# A nanobody against a DUF3617 family protein

The target is a DUF3617 family protein from Pseudomonadota.

Target sequence: MRMTAVFATGLVAFLSGAQVSATDLPKEGSYDFMSCYSGTVNAIGFSKTHDASTSEYGGTIQSNPPGGLFDKVAFRCISLSYSEDGKTSTTIVCEGVDRDGHKYMTRIVGDGTNITRKVVAGTGKYEGMTASGTVEAMGPFGVSKPGTVQNCNHQKGSYRLK

Starting nanobody, numbered sequentially along the chain: QVQLVESGGGSVQAGGSLRLSCAASGNISDIKAVGWFRQAPGKEREGVAALELLFKNGYYADSVKGRFTVSLDNAKNTVYLQMNSLKPEDTALYYCAASETSSRTYRLSTDLYDYWGQGTQVTVSA

Backbone model:
């Protein structure tokens, strides 16, 4: 019977990723990308003036030109839309992950006519990031299966890094 | 309050195309959805396509999927219905409609829509 294996498997690289990426990007710049996604919807159709739905969808980002801040990001979103007396509210939370594993989180809030979007968190190159811009729907596209949604949008704007 | 004016109807042979327009005017800031409906003689008005305006997702009746496309020109406050590969069964009076409510469940239901145009005729001959 032999005791004692040395445990060398402690926390790995917890501190190394976040700081380095920020120094390789302009502190301020622009973005221009296409975002395409597909997802599913579940709904409560209580009445025409009172309903709700949840969505889960994911997709990818392609910058124009290639190599921009968000190029090759994979993202996913979850959402709730809710109508009471015909008045709609929507909340969407999205997470984007780039090829190096750096992440950001956005929150979108809408009242059925207007939306606001905020970057609420980021790691690595996205730490402390703010951004603002426009979203232009490129659709509508067809619906490939009942209960699903497919769309793309073109987003342009500016960012600031920490 | 909200006025909707359809245009672009006409006669076409089977396999042809038409584009319908729906120009909106008045107090349109609260409109959240636009729908296209049709009614053949002796039939009930049925939903054909709809456009939700916040995220601009389109929805279609099964009978027109892959053939019809809804789109929006925000600058002109105009919604379009592109109709391709038309069939005699598409012959109907086509209506544009608008709603101050959006709904995933009721988007092709006449009951969702508050405002209606007077319609434009589409006739598709064999």
């Amino acid at each position: 019977m032999r005791m004692t294996a040395v445990f060398a498997t402690g926390l790995v690289a917890f501190l190394s990723g976040a700081q380095v990426s920020a120094t390789d990007l302009p502190k301020e710049g622009s973005y221009d990308f296409m975002s395409c996604y597909s997802g599913t919807v579940n709904a409560i159709g209580f009445s025409k003036t009172h309903d709700a739905s949840t969505s889960e969808y994911g997709g990818t980002i392609q910058s124009n030109p290639p190599g921009g801040l968000f190029d090759k990001v994979a993202f996913r979103c979850i959402s709730l839309s809710y109508s009471e007396d015909g008045k709609t509210s929507t909340t969407i939370v999205c997470e984007g992950v780039d090829r190096d594993g750096h992440k950001y989180m956005t929150r979108i809030v809408g009242d059925g006519t207007n939306i606001t979007r905020k970057v609420v968190a980021g790691t690595g190159k996205y730490e402390g990031m703010t951004a603002s811009g426009t979203v232009e729907a490129m659709g509508p596209f067809g619906v490939s299966k009942p209960g699903t949604v497919q769309n793309c949008n073109h987003q342009k704007g500016s960012y600031r890094l920490k | 309050q909200v006025q909707l004016v359809e245009s672009g109807g006409g006669s076409v042979q089977a396999g042809g195309s038409l584009r319908l327009s729906c120009a909106a005017s008045g107090n349109i800031s609260d409109i959240k959805a636009v729908g296209w409906f049709r009614q053949a003689p002796g039939k009930e008005r049925e939903g054909v396509a709809a456009l939700e305006l916040l995220f601009k997702n389109g929805y279609y009746a099964d009978s027109v999927k892959g053939r019809f496309t809804v789109s929006l020109d925000n600058a002109k406050n105009t919604v379009y219905l592109q109709m391709n590969s038309l069939k005699p069964e598409d012959t109907a009076l086509y209506y544009c409609a608008a709603s101050e409510t959006s709904s995933r469940t009721y988007r092709l239901s006449t009951d969702l829509y508050d405002y209606w145009g007077q319609g434009t005729q589409v006739t598709v001959s064999a």

All structures and binding effects here are predicted by computation rather than measured at the bench.

## Round 1

The first mutation is G to N at position 58 of the nanobody, in CDR2, where the glycine grazes target loop residues P140, F141 and V143. The variant scores below the starting design, which remains the baseline. It has no reliable placement on the target; perhaps this spot needs glycine's small size or backbone freedom.

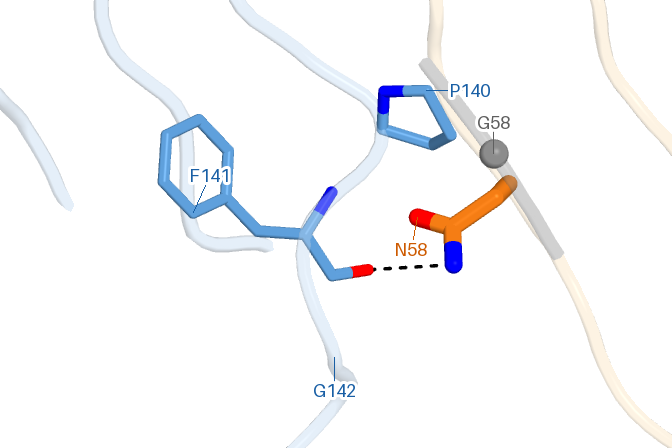
G to N at position 58 beside target P140, F141 and G142, with the old side chain gray, the new one orange and target residues blue. Dashes in these pictures mark polar contacts in a single prediction; the text goes by what most predictions agree on, which may be fewer bonds.

## Round 2

Next come K to P at position 32 and T to D at position 101. In CDR1, K32 lies against target G112 and hydrogen-bonds to T113; in CDR3, T101 rests on target G86. The pair comes out far behind in the prediction, without a dependable pose. Proline's rigidity or aspartate's charge could be responsible.

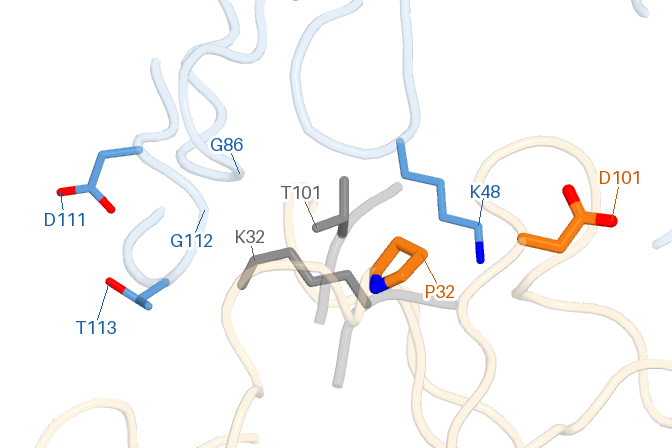
K to P at position 32 and T to D at position 101, near target K48, G86, G112 and T113.

## Round 3

We try Y to W at position 106, in CDR3. The tyrosine covers target G45, S47 and K48 and hydrogen-bonds to the G45 backbone. Predicted binding is essentially unchanged, so the baseline stays. Tryptophan still covers S47 and K48 and bonds to the S47 backbone instead, apparently an even trade between aromatics.

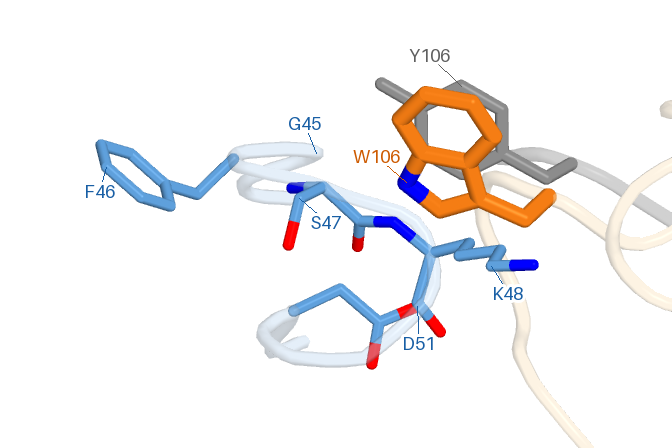
Y to W at position 106, alongside target G45, S47 and K48.

## Round 4

This round changes R to Q at position 104, in CDR3, where arginine leans on target strand residues V41 and S53 and hydrogen-bonds to S53. The mutation is predicted to strengthen binding and becomes the baseline.

Glutamine sits against target D51, A52, S53 and S81, hydrogen-bonding to S53 and S83 and, through its backbone, to D51. The nanobody's T105 also gains hydrogen bonds to D51. A shorter, neutral amide probably fits this serine-rich surface more closely.

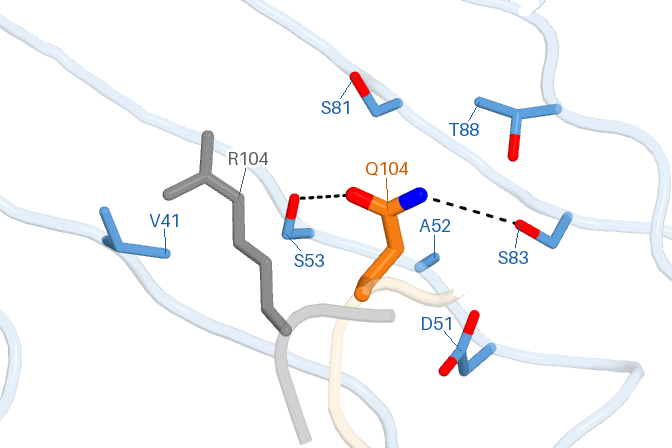
R to Q at position 104, among target V41, D51, S53, S81 and S83.

## Round 5

Next door, we make T to A at position 105. The threonine touches target G45 and bonds to D51 through both backbone and side chain. This scores far below the baseline, and the complex cannot be modelled with confidence. Alanine has no hydroxyl to offer D51, which likely matters in this particular version of CDR3.

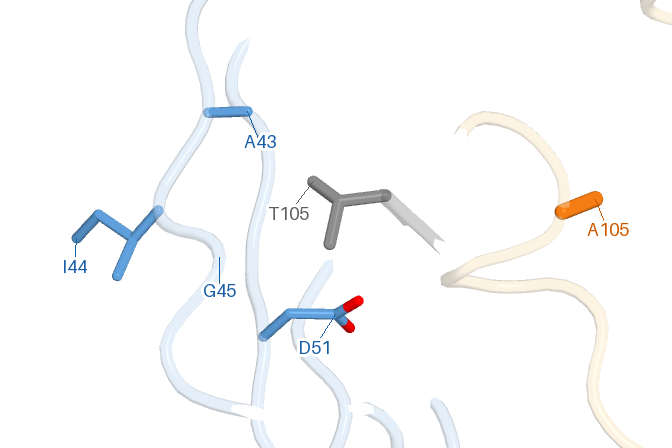
T to A at position 105, overlaid on the earlier pose near target A43, G45 and D51.

## Round 6

Here we combine F to R at position 55, S to R at position 102 and Y to K at position 106. In CDR2, F55 contacts target T90, I92 and I115, and its backbone bonds to N151. In CDR3, S102 hydrogen-bonds to target T88, while Y106 covers G45, S47 and K48.

Binding is predicted to weaken sharply, and no trustworthy pose emerges. A charge facing isoleucines, or a lysine facing target K48, looks unsuitable, but the effects cannot be separated.

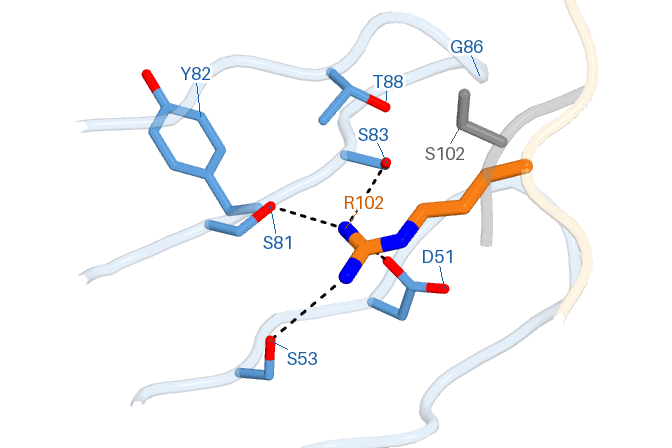
S to R at position 102, near target D51, S83, G86 and T88.

## Round 7

The mutations are L to Y at position 53, T to S at position 101 and S to R at position 102. CDR2's L53 has no consistent target contact, T101 touches target G86, and S102 bonds to target T88. The variant falls far behind in the prediction, its placement uncertain. Sharing R102 with the previous round makes that residue a suspect, though it is never tested alone.

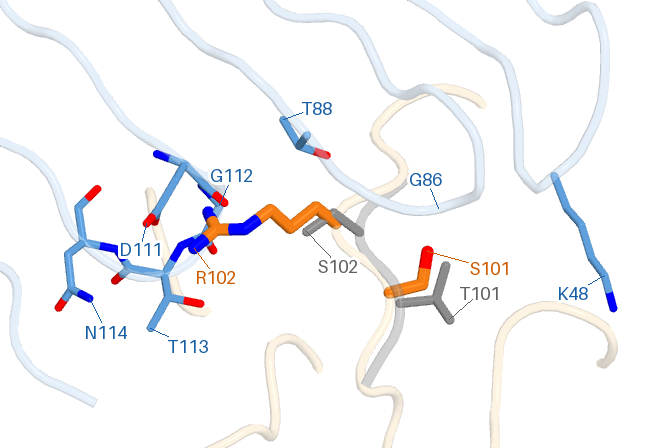
T to S at position 101 and S to R at position 102, overlaid on the earlier pose near target K48, G86 and T88.

## Round 8

We try K to W at position 56, in CDR2. The lysine lies along target A137 and G139, with its backbone bonded to N151. Tryptophan scores far below the baseline and gives no reliable pose. Its rigid rings may not fit where a slender, flexible chain does.

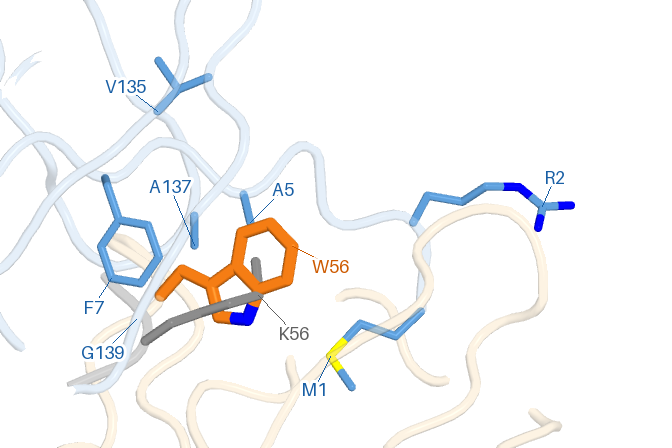
K to W at position 56, near target V135, A137 and G139.

## Round 9

This round brings L to T at position 51, T to Y at position 101 and Y to F at position 106. CDR2's L51 touches target P140, T101 touches target G86, and Y106 covers target G45, S47 and K48, bonding to the G45 backbone. The combination comes out ahead in the prediction, and all three mutations carry forward.

Each new residue keeps the same neighbours, although F106 gives up the hydrogen bond. Elsewhere, nanobody N57 reaches target V149, and framework Y60 meets target G142 and bonds to the F141 backbone. The gain may come from this closer seating, with no single mutation clearly responsible.

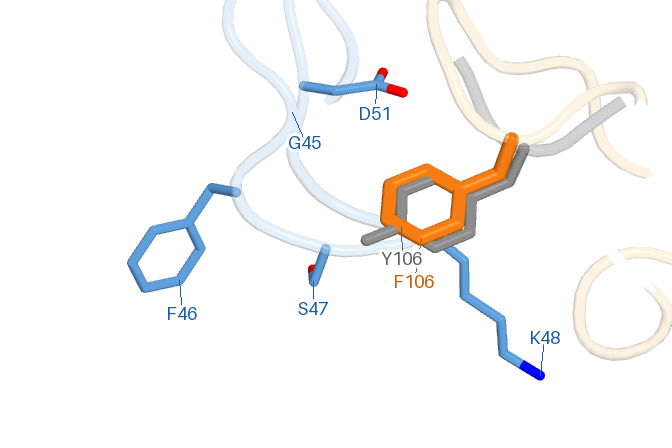
Y to F at position 106, alongside target G45, S47 and K48.

## Round 10

Next are K to N at position 32, N to P at position 57 and S to L at position 103. K32 contacts target G112 and T113, CDR2's N57 touches target V149 and bonds to N151, and CDR3's S103 bonds to target D51. Together they are predicted to weaken binding greatly, leaving the pose unresolved. Neither proline nor leucine can make those side-chain hydrogen bonds, a plausible part of the cost.

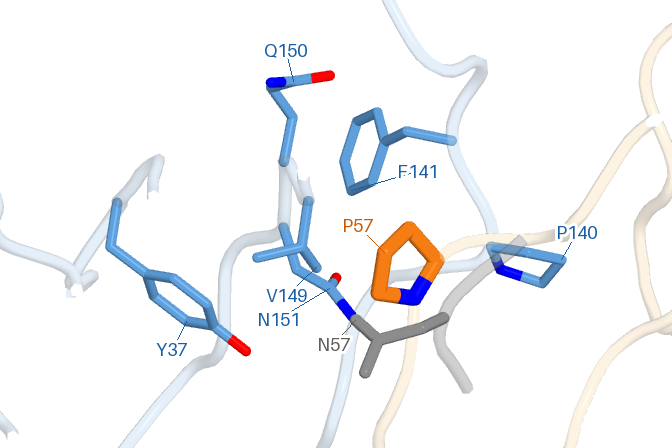
N to P at position 57, overlaid on the earlier pose near target Y37, V149 and N151.

## Round 11

We combine F to Y at position 55, Y to R at position 101 and T to G at position 105. F55 sits on target T90, I92 and I115, Y101 touches target G86, and T105 touches target G45 and bonds to D51. The result scores far below the baseline, without a credible pose. A hydroxyl facing isoleucines, an added charge or a looser CDR3 could each contribute.

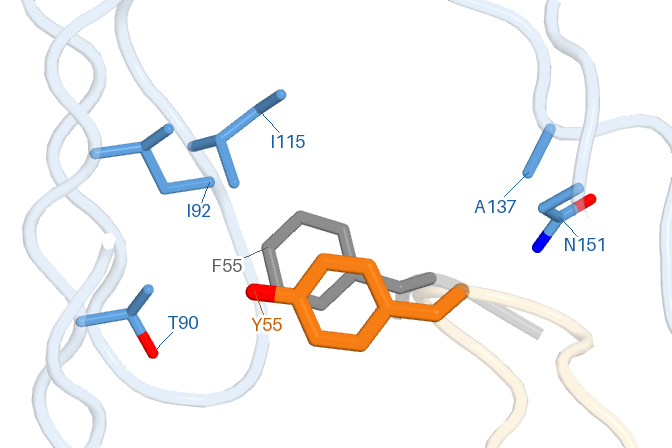
F to Y at position 55, overlaid on the earlier pose near target T90, I92 and I115.

## Round 12

Both mutations are in CDR2: F to W at position 55, on the target's T90, I92 and I115 patch, and G to R at position 58, at the edge of its P140 loop. The pair comes out behind in the prediction.

The nanobody shifts. W55 spreads onto target I108, V109 and G110 but loses the backbone bond to N151, while R58 only brushes target F7. Nanobody T51 leaves target P140, and K56 leaves A137 and G139. The added bulk seems to unseat CDR2.

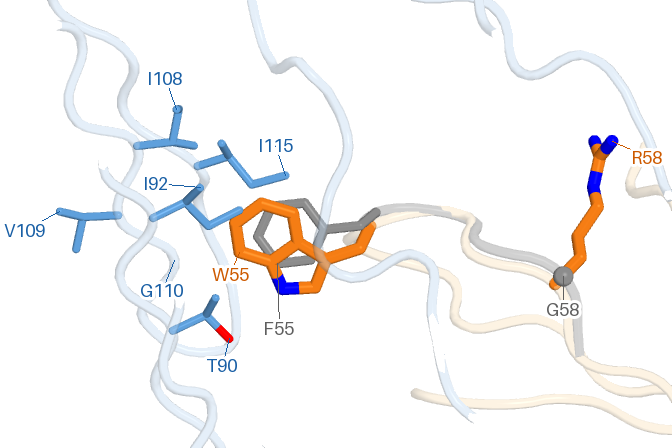
F to W at position 55 and G to R at position 58, with the old binder overlaid on the new pose near target I92, I108 and I115.

## Round 13

Now we pair G to N at position 58 with F to Y at position 106. G58 borders the target's P140 loop, and F106 covers target G45, S47 and K48. Predicted binding weakens substantially.

The pose moves: N58 finds no stable partner, and Y106 keeps target S47 and K48 but loses G45. Nanobody T51, F55 and K56 lose their links to target P140, N151 and A137, respectively. N58 is the likelier cause, since it also scores poorly alone in round 1.

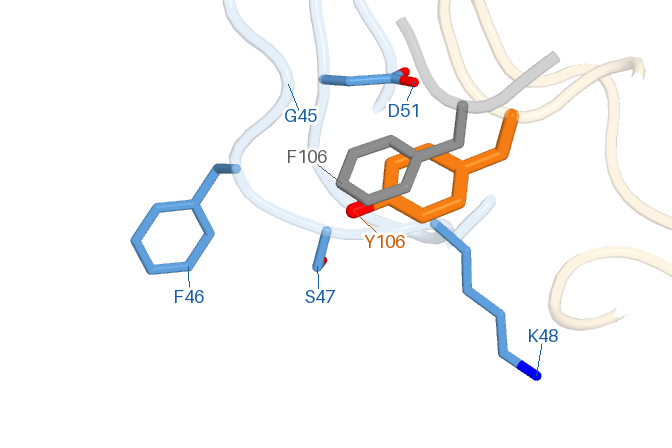
F to Y at position 106, beside target G45, S47 and K48.

## Round 14

We make F to W at position 55 and L to W at position 112. F55 occupies the target's T90, I92 and I115 patch, while CDR3's L112 just reaches target K48. This variant scores below the baseline.

W112 settles against K48, and W55 keeps I92, I115 and the backbone bond to N151 but leaves T90. Nanobody S102 loses its bond to target T88, and Q104 its packing against target S53. The larger rings may gain less than they disturb.

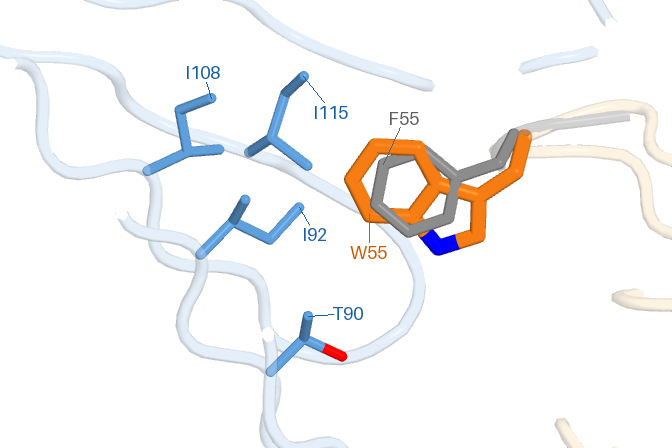
F to W at position 55, near target T90, I92, I108 and I115.

## Round 15

The mutations, both in CDR3, are T to A at position 105 and D to Y at position 111. T105 touches target G45 and bonds to D51; the nanobody's D111 bonds through its backbone to target K48. The pair is predicted to strengthen binding and becomes the baseline.

Y111 lies against target S47 and K48 and bonds to the K48 backbone, while A105 only skims target A43, I44 and G45. Nanobody Y101 gains target K48, N57 bonds to target Y37, and Y59 meets target V149. In exchange, S102 loses its bond to target T88, and Q104 lets go of target D51.

Aromatic packing around K48 may make T105's bonds dispensable. The baseline has also changed since round 5, however, so Y111 cannot take sole credit.

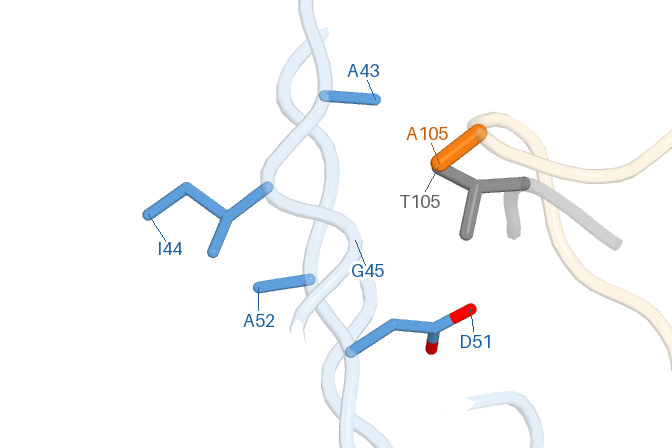
T to A at position 105, near target A43, I44, G45 and D51.

## Round 16

We try Q to V at position 104 and L to Y at position 112. Q104 now rests on target V41 and S53, and L112 grazes target K48. The variant comes out behind in the prediction.

V104 makes no lasting contact. Y112 covers target S47 and K48 and bonds to the G45 backbone, while nanobody F106 moves from those residues to target V41 and A43. Despite a new salt bridge from nanobody R107 to target D51, Y112 seems mostly to displace an existing contact.

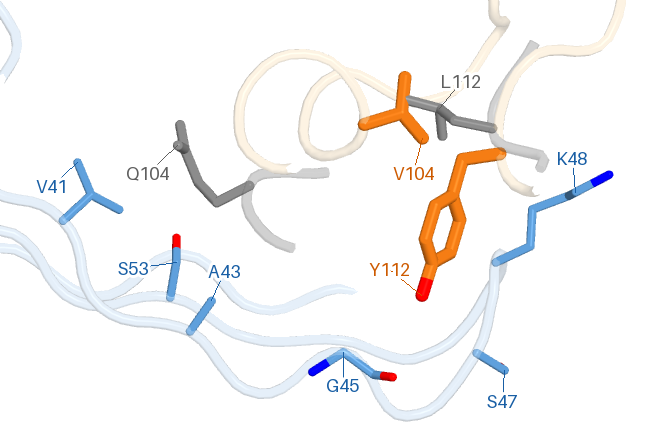
Q to V at position 104 and L to Y at position 112, near target V41, G45, S47, K48 and S53.

## What the predictions favor

The best design is the round 15 variant, carrying T51, Y101, Q104, A105, F106 and Y111. It scores far above the start, with a confidently predicted interface.

Final sequence: QVQLVESGGGSVQAGGSLRLSCAASGNISDIKAVGWFRQAPGKEREGVAATELLFKNGYYADSVKGRFTVSLDNAKNTVYLQMNSLKPEDTALYYCAASEYSSQAFRLSTYLYDYWGQGTQVTVSA

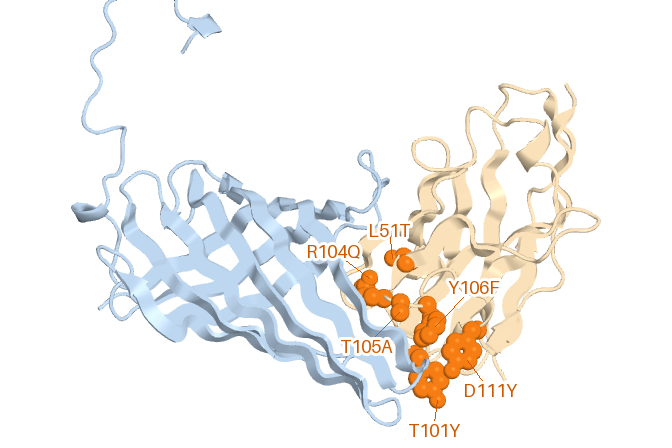
The final complex, with the target pale blue, the nanobody pale orange and side chains that differ from the start as orange spheres.

In CDR2, the predictions favor phenylalanine at 55 against target I92 and I115, a slender lysine at 56 along A137 and G139, asparagine at 57 bonding to Y37 and N151, and glycine at 58. Nanobody T51 and framework Y60, V70 and L72 support the target's P140–V143 loop.

In CDR3, they favor aromatics at 101, 106 and 111 around target K48, which also forms a salt bridge with nanobody D114. Serine at 103 bonds to target D51, and neutral glutamine suits 104, facing target V41 and S53.

They argue against tryptophan at 56, replacing G58, and trimming T105 without compensating changes. On weaker evidence, from combined mutations only, they also disfavor replacing K32 or F55, arginine at 102, and another aromatic at 112.